# Reshaping a minibinder's interface with TeaD

The target was TeaD, the TRAP-T-associated universal stress protein of *Pelotomaculum propionicicum*.

Target sequence: MFENILVAYDGSIHSVKALSIAIDLCRKYGSALNVVMAVNLPQLPESGGALQDSASHRGDLDRAAAMAEQAGVRVVTHLLRGTVASTLERFALENKFDLVIVGARGRGAVKRFLMGSVSTHLVANLDCPVMVVKEKNA

Starting binder sequence: MEKLKFQEYPLRFELGGEEFEVFVVSTDYEDEDSPIKGPFLYFENEDFEIVIFTNKNFLLKVLLKKE

Modelled complex:
Amino acid sequence: MFENILVAYDGSIHSVKALSIAIDLCRKYGSALNVVMAVNLPQLPESGGALQDSASHRGDLDRAAAMAEQAGVRVVTHLLRGTVASTLERFALENKFDLVIVGARGRGAVKRFLMGSVSTHLVANLDCPVMVVKEKNA
Amino acid sequence: MEKLKFQEYPLRFELGGEEFEVFVVSTDYEDEDSPIKGPFLYFENEDFEIVIFTNKNFLLKVLLKKE
């Protein structure tokens, strides 16, 4: 069934729900969970700020991993640097996940389905199933 | 987005401790500024919407493994 599931996580309420759903799927199917956070490239020519941002994002990933571990799900975290959409795309294509889960952006999109630029990019470019999770009130 | 219910009764599916109503969406996703095509599974309840973009074989796997 599903062996490896990837969830994109940024600590937002949308991504926390996406993580909760990913954990539940991993329990149901016995899958391994991968949690990925992609952060924007540092601006030129800064060097110190990137280290501080990495420590904060690692804390967010540690909390996400704890949620999975409390549910008895094997989890690996990944902190990646780069343009968010393209970095996530490359990672997902290189590692051959069975399902990729992302939060949708809930702003002023076309009325048929509300999706942000990251989720739209991944749906258009990945070669595996993509699940998009949106909270209606956010 | 045009939602099509399963013919005789809505399917319900539990994800993340919450129950969802499941639909097949027959429209192309091109209207969302993306040329994404195919039938999709759409899950919703009062608080959340979930869409799975995939090929037909994945949809069959999800529908056959509901518990």
């Amino acid at each position: 069934m599903f062996e490896n599931i990837l969830v994109a996580y940024d600590g937002s309420i949308h991504s926390v729900k996406a993580l909760s759903i990913a954990i539940d799927l991993c329990r149901k199917y016995g899958s391994a969970l991968n949690v990925v956070m992609a952060v924007n490239l540092p601006q030129l020519p800064e060097s110190g700020g990137a280290l501080q941002d990495s420590a904060s994002h690692r804390g967010d990933l540690d909390r996400a991993a704890a949620m999975a571990e409390q549910a008895g799900v094997r989890v690996v975290t990944h902190l990646l640097r780069g343009t968010v959409a393209s970095t996530l795309e490359r990672f997902a294509l290189e590692n051959k996940f069975d399902l990729v889960i992302v939060g949708a952006r809930g702003r002023g999109a076309v009325k048929r389905f509300l999706m942000g630029s990251v989720s739209t990019h991944l749906v258009a470019n990945l070669d595996c199933p993509v699940m998009v999770v949106k909270e209606k009130n956010a | 987005m045009e939602k099509l219910k399963f013919q005789e009764y809505p399917l319900r599916f539990e994800l993340g401790g919450e129950e969802f109503e499941v639909f097949v969406v027959s429209t192309d996703y091109e209207d969302e500024d993306s040329p994404i095509k195919g039938p999709f599974l759409y899950f919703e309840n009062e608080d959340f919407e979930i869409v799975i973009f995939t090929n037909k074989n994945f949809l069959l796997k999800v529908l056959l493994k509901k518990e």

All structures and binding effects described here came from computation, not from measurement.

## The paired strand and the target's Arg112 loop

The first variant changed the binder's tyrosine 29 to phenylalanine, glutamate 32 to aspartate and valine 51 to leucine. Only Val51 had a steady contact, a backbone hydrogen bond with target Val132. Computed binding was essentially unchanged, and the starting sequence remained the working design. Leu51 kept the bond and reached target Phe113, with no evident net benefit.

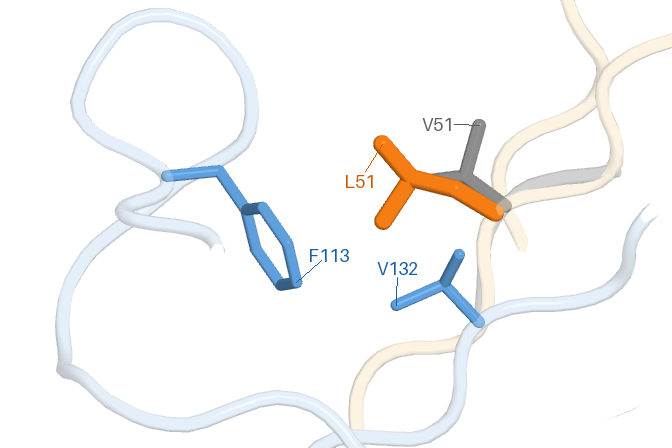
Valine 51 to leucine, with the old side chain in gray, the new one in orange and target Phe113 and Val132 in blue. Throughout, dashed lines are the polar contacts of just the one model drawn; some don't hold up in repeat predictions, and the text doesn't count them.

The substitution of binder methionine 1 to isoleucine altered a residue resting against target Arg112. The variant ranked about level with the working design and was set aside. Ile1 had no lasting partner, suggesting that the Arg112 contact contributed little.

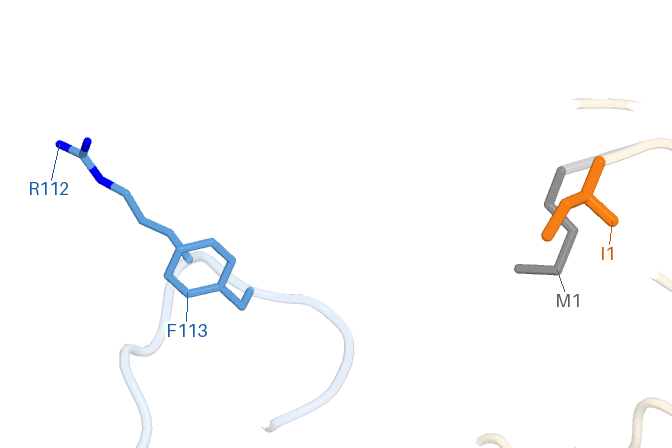
Methionine 1 to isoleucine, beside target Arg112 and Phe113.

## The binder's helix and hydrophobic strand positions

Two substitutions came together in the binder's helix: phenylalanine 58 to glutamine and lysine 66 to leucine. Phe58 had packed against target Phe2, Leu99 and Pro129, while Lys66 had no steady contact. Computed binding went up sharply, and this became the working design.

Gln58 stayed against target Pro129 and hydrogen-bonded to the backbone of Asp127, whereas Leu66 only grazed target Tyr29. The binder also shifted, bringing its Phe13 against target Leu25 and Lys28. An amide can satisfy exposed loop backbone as a phenyl ring cannot, which may have favored the new seating, but neither substitution was tested alone.

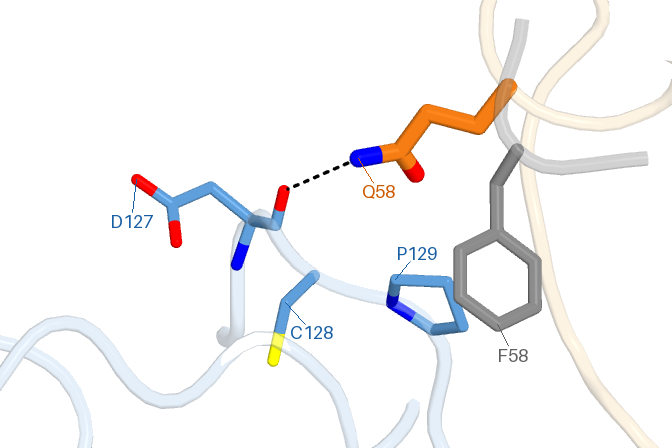
Phenylalanine 58 to glutamine near target Asp127, Cys128 and Pro129, with the old binder laid onto the new pose.

The next variant changed leucine 15 to alanine, asparagine 45 to aspartate and aspartate 47 to glutamate. Leu15 had lain against Ile21, Asp24, Leu25 and Lys28 on a target helix, and the other two made backbone hydrogen bonds to target Lys136. The predicted effect was negative. The bonds to Lys136 survived, but Ala15 reached only Ile21. A methyl group probably covered too little of the helix, although the other substitutions may have contributed.

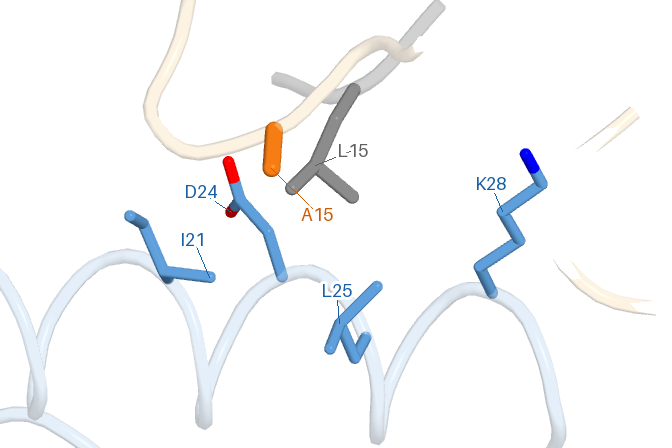
Leucine 15 to alanine, facing target Ile21, Asp24, Leu25 and Lys28.

Aspartate 47 to asparagine was then paired with isoleucine 52 to valine. Asp47 had bonded to the backbone of target Lys136, and Ile52 had leaned on target Met131. The pair ranked lower. Both contacts persisted, though binder Phe13 and Leu15 lost some packing on the target helix. Valine is one carbon smaller than isoleucine and may have fitted Met131 less snugly.

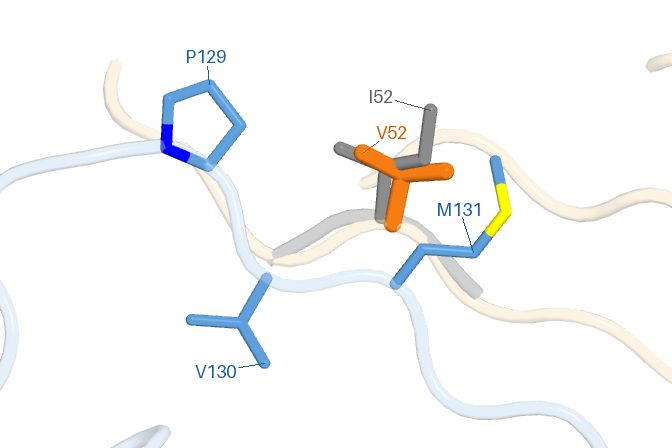
Isoleucine 52 to valine, beside target Pro129, Val130 and Met131.

Another variant combined isoleucine 52 to threonine, phenylalanine 53 to glutamine and lysine 65 to leucine. On the target, Ile52 had touched Met131, and Phe53 had covered Met115, Val123 and Val132. Lys65 had packed against target Met1, Phe2 and Tyr29, with hydrogen bonds to Met1 and Tyr29. Computed binding went down.

In a shifted pose, Thr52 still met Met131, but Gln53 kept only Val123 and its backbone bond to target Val130. Leu65 left target Met1 and reached Leu25. Placing polar side chains on a hydrophobic surface was a plausible cost, though it could not be separated from the loss of the lysine.

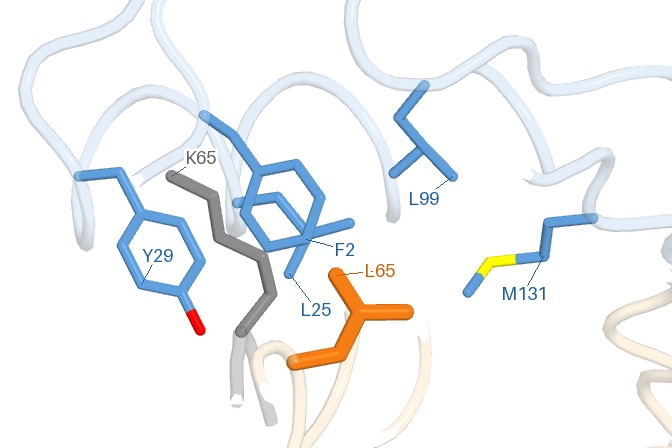
Lysine 65 to leucine among target Phe2, Leu25, Tyr29, Leu99 and Met131, with the old binder laid onto the new pose.

Lysine 65 to valine came with leucine 66 to aspartate. Lys65 had engaged the target's N-terminus and Tyr29, which Leu66 merely brushed. This variant ranked far lower. Neither new residue held a steady contact, and binder Phe13 came away from target Leu25 and Lys28. Valine probably lacked lysine's reach, and both valine and aspartate tend to be poor helix formers.

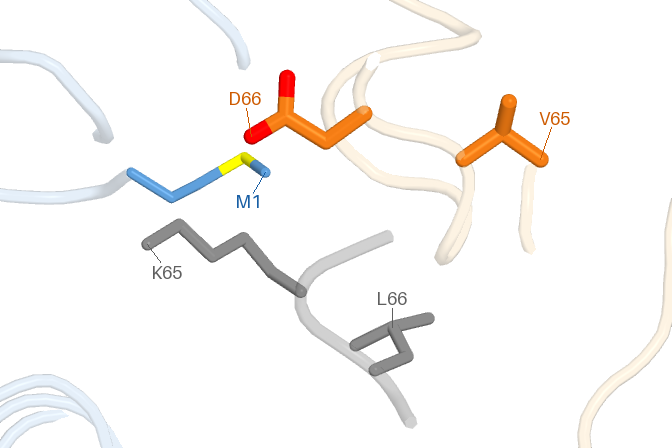
Lysine 65 to valine and leucine 66 to aspartate, shown with target Met1 and the old binder laid onto the new pose.

## Along the target helix from Lys17 to Lys28

The binder's leucine 15 to glutamate was tried with glutamate 46 to aspartate. Leu15 had sat among target Ile21, Asp24, Leu25 and Lys28, while Glu46 scarcely reached target Lys136. The predicted effect was negative. Asp46 remained marginal, but Glu15 gave up the packing and put a negative charge near Asp24. Repulsion and lost hydrophobic contact were the likely causes.

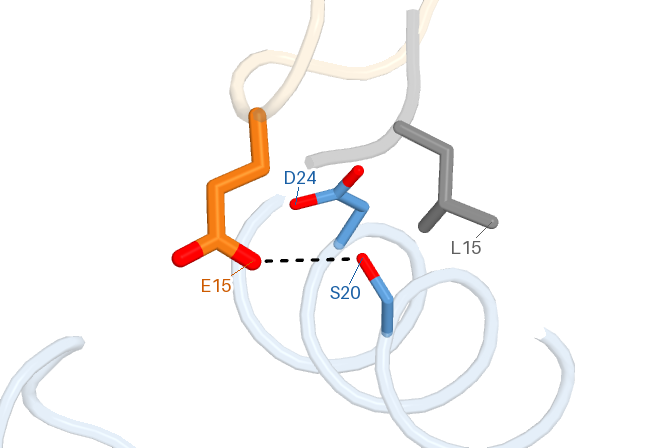
Leucine 15 to glutamate near target Ser20 and Asp24, with the old binder laid onto the new pose.

Leucine 15 to tryptophan changed the same helix-facing residue on its own. Computed binding went down. Trp15 touched target Ile21, Leu25 and Met131, but its binder neighbors Phe13 and Glu14 lost their hold on target Lys28. Taken with the alanine and glutamate variants, this suggested a site suited to a medium-sized hydrophobic side chain.

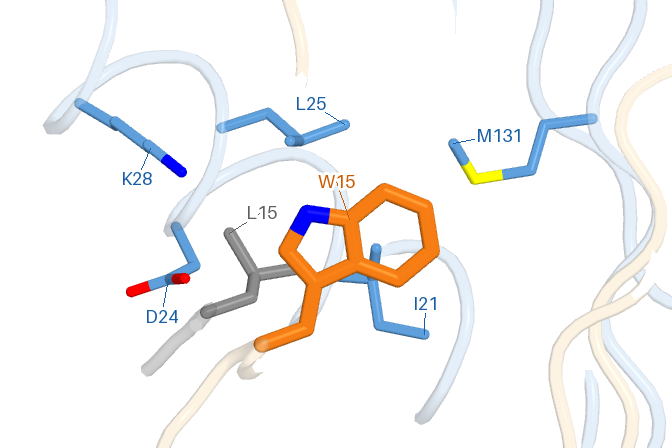
Leucine 15 to tryptophan, among target Ile21, Asp24, Leu25, Lys28 and Met131.

Phenylalanine 48 to threonine replaced a binder ring that had rested on target Val133 and Glu135. The variant ranked higher and became the working design. Thr48 packed against target Lys17 instead. Branching at the beta carbon suits a strand, and a compact residue may have fitted these charged surroundings more easily than a bulky ring.

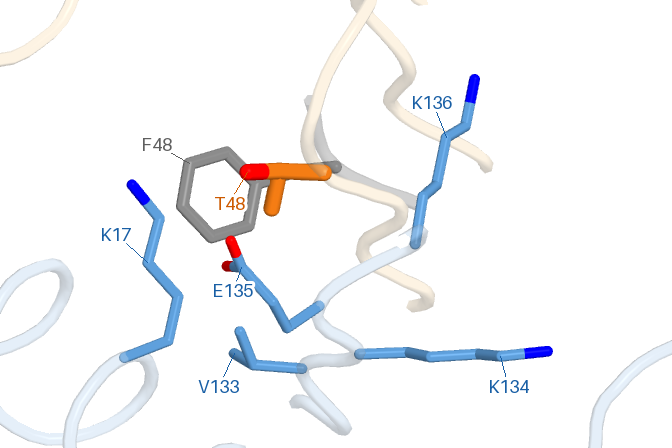
Phenylalanine 48 to threonine, with target Lys17 and Val133 through Lys136.

Three binder substitutions followed: glutamate 8 to proline, glutamate 14 to aspartate and proline 35 to tyrosine. Glu8 had no steady partner, Glu14 made a backbone hydrogen bond to target Lys28, and Pro35 touched target Thr120. The predicted effect was positive, and all three were carried forward.

Asp14 kept the bond but sat near the like charge of target Asp24, and neither Pro8 nor Tyr35 held a contact, so the substituted residues' own contacts did not explain the gain. Elsewhere, binder Tyr29 settled against target Phe113 and Met115 and hydrogen-bonded to the Phe113 backbone. The benefit may therefore have been indirect.

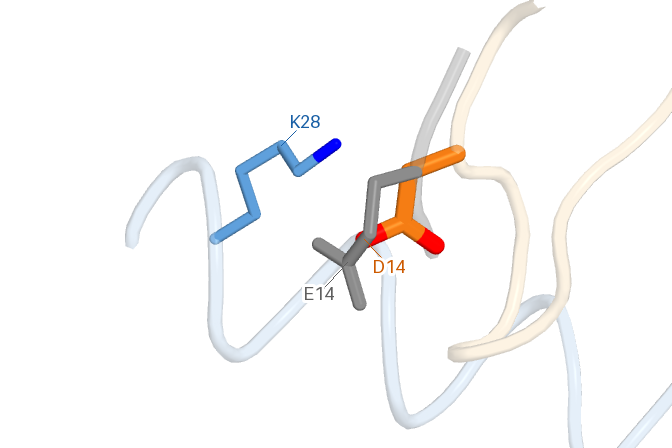
Glutamate 14 to aspartate, beside target Lys28.

Threonine 48 to valine exchanged a hydroxyl for a methyl group on the residue touching target Lys17. Computed binding held about steady, and Thr48 stayed in the working design. Val48 made the same contact, implying that compact, branched shape mattered more here than the hydroxyl.

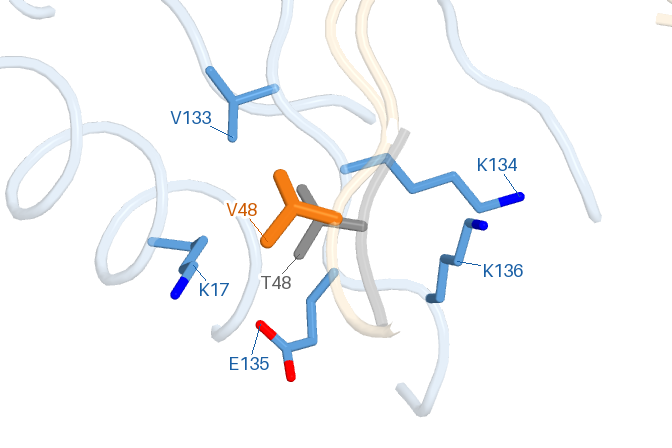
Threonine 48 to valine, with target Lys17 and Val133 through Lys136.

## Around the target's edge strand and N-terminus

Phenylalanine 53 to asparagine was combined with valine 62 to isoleucine. Phe53 had covered target Met115, Val123 and Val132, and Val62 had touched target Met1 and Pro129. The predicted effect was strongly negative. Asn53 retained the backbone pairing but packed only against Val123, while Ile62 added target Phe2. Binder Tyr29 also lost target Phe113 and Met115. The missing ring seemed the likelier cause, since a short amide cannot cover the same hydrophobic patch.

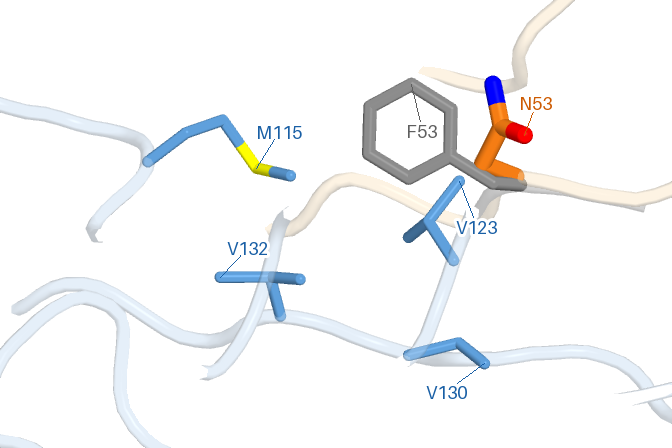
Phenylalanine 53 to asparagine, facing target Met115, Val123, Val130 and Val132.

The next variant carried glutamate 49 to aspartate, isoleucine 52 to threonine and valine 62 to tyrosine. On the target, Glu49 had paired with the Lys134 backbone and touched Phe113 and Lys136, Ile52 had met Met131, and Val62 had met Met1 and Pro129. The variant ranked far below the working design. It could not be placed reliably on the target, so there were no new contacts to interpret. Polarity at position 52 or crowding at position 62 remained only possibilities.

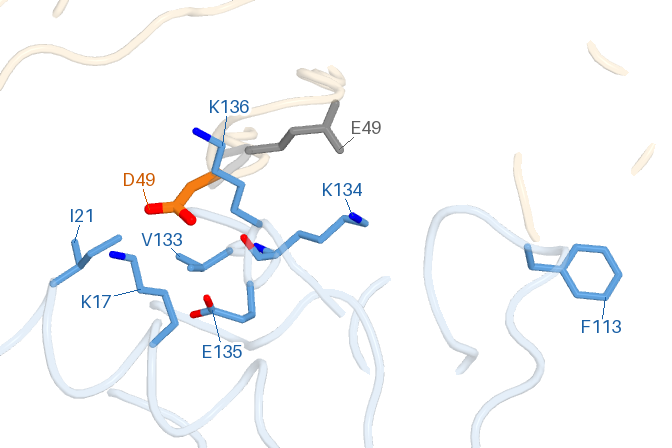
Glutamate 49 to aspartate, with target Lys17, Ile21, Phe113 and Val133 through Lys136.

Methionine 1 to isoleucine and glutamate 44 to valine accompanied phenylalanine 53 to asparagine in another variant. Binder Met1 now lay against target Phe113, Glu44 formed a salt bridge with target Lys136, and Phe53 occupied its hydrophobic patch. Computed binding went down. Ile1 and Val44 only skimmed the target, and Asn53 again lost Met115 and Val132. This fitted a need for the ring, although the broken salt bridge could also have mattered.

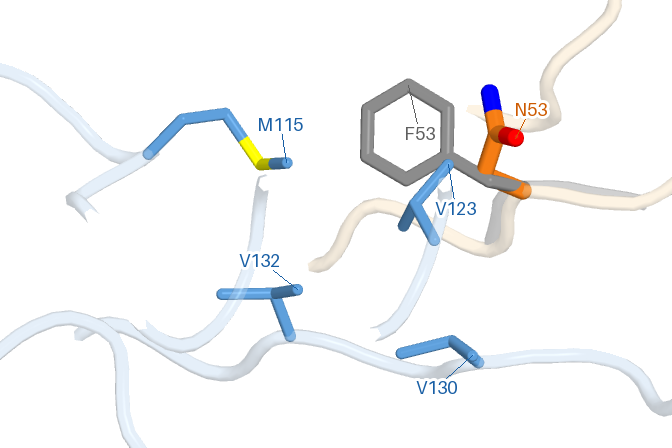
Phenylalanine 53 to asparagine, shown with target Met115, Val123, Val130 and Val132.

Isoleucine 52 to valine was then made alone, at the contact with target Met131. It ranked lower. Val52 still touched Met131, but binder Leu15 lost target Ile21 and Leu25. Isoleucine's extra carbon may have helped seat the neighboring hydrophobic contacts, consistent with the declines in the earlier variants carrying valine or threonine here.

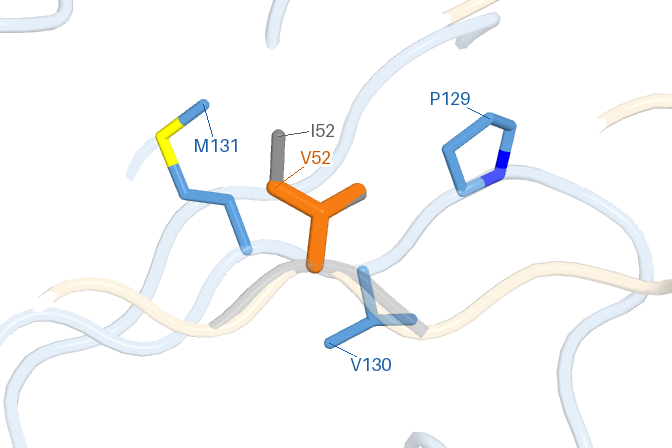
Isoleucine 52 to valine, against target Pro129, Val130 and Met131.

Glycine 16 to lysine was paired with lysine 65 to tryptophan. The Gly16 backbone had hydrogen-bonded to target Asp24, and Lys65 had lain across target Met1, Phe2 and Tyr29. The predicted effect was negative.

Trp65 kept that packing and added target Ile5, Leu25 and Leu99. Lys16, however, touched Asp24 without the hydrogen bond and approached the positive charge of target Arg27, while binder Tyr29 lost target Phe113 and Met115. Repulsion or the loss of glycine's flexibility may have outweighed the wider packing, though tryptophan itself could have fitted poorly.

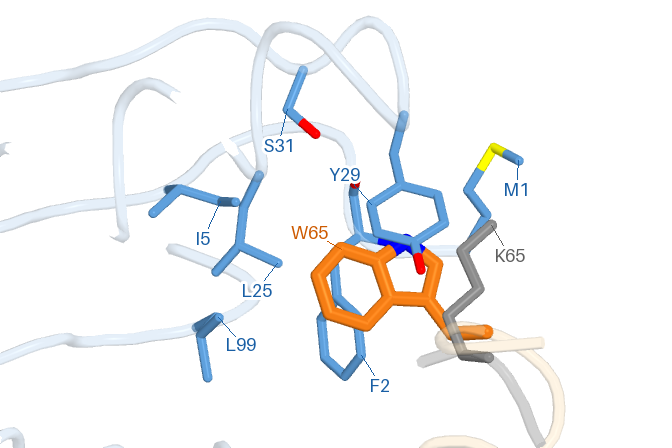
Lysine 65 to tryptophan, among target Met1, Phe2, Ile5, Leu25, Tyr29, Ser31 and Leu99.

A further variant joined glutamate 18 to leucine, isoleucine 52 to valine and leucine 66 to glycine. Glu18 had formed a salt bridge with target Lys17, Ile52 had touched target Met131, and Leu66 by now rested on target Phe2. Computed binding went down steeply. Leu18 had no steady partner, Val52 kept Met131, and Gly66 made only glancing contact with target Tyr29. The drop exceeded that for Val52 alone, suggesting an added cost from losing the salt bridge, the Phe2 packing or both.

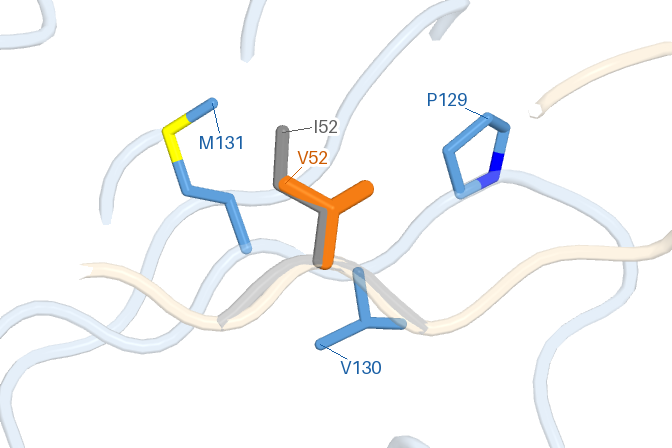
Isoleucine 52 to valine, shown with target Pro129, Val130 and Met131.

## The whole interface

The best design ranked far higher than the start and had a confidently predicted interface. It carried glutamate 8 to proline, glutamate 14 to aspartate, proline 35 to tyrosine, phenylalanine 48 to threonine, phenylalanine 58 to glutamine and lysine 66 to leucine.

Final binder sequence: MEKLKFQPYPLRFDLGGEEFEVFVVSTDYEDEDSYIKGPFLYFENEDTEIVIFTNKNQLLKVLLKLE

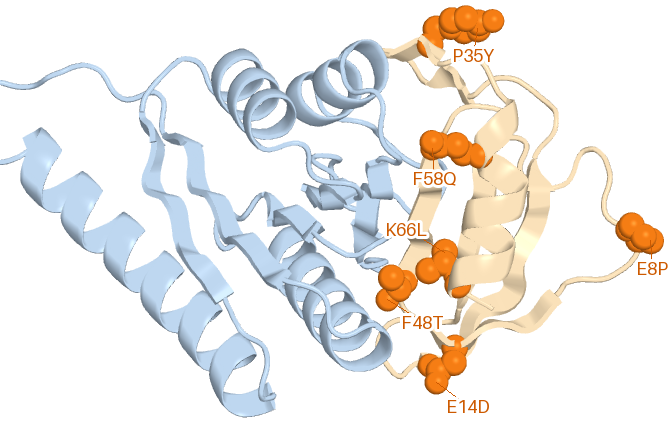
The final complex, with the target in pale blue, the binder in pale orange and the side chains that differ from the start as orange spheres.

The predictions favored a binder whose backbone, from Asp47 to Phe53, paired with target Val130 through Lys136, supported by closely fitted hydrophobic side chains. Isoleucine was preferred at binder position 52, against target Met131, and leucine at position 15, against target Ile21 and Leu25. Position 48 did better with compact threonine or valine than with phenylalanine. Single substitutions supported each of these preferences.

Less directly, combined substitutions pointed to an aromatic ring at binder position 53 over target Met115, Val123 and Val132, and to glutamine at position 58 with leucine at 66. They also favored keeping the long Lys65 across the target's N-terminus, Gly16 beside target Asp24, and the acidic Glu18 and Glu44 opposite target Lys17 and Lys136. Binder Tyr29 lying against target Phe113 and Met115 accompanied the top ranking, although one variant lost its Phe113 contacts at no evident cost.

The predictions disfavored small or polar residues at binder positions 52 and 53, a much smaller or larger residue at 15, an acid at 15 near target Asp24, and possibly a base at 16 near target Arg27. Added contacts did not by themselves raise computed binding, which appeared to depend on each side chain fitting its site without unseating its neighbors.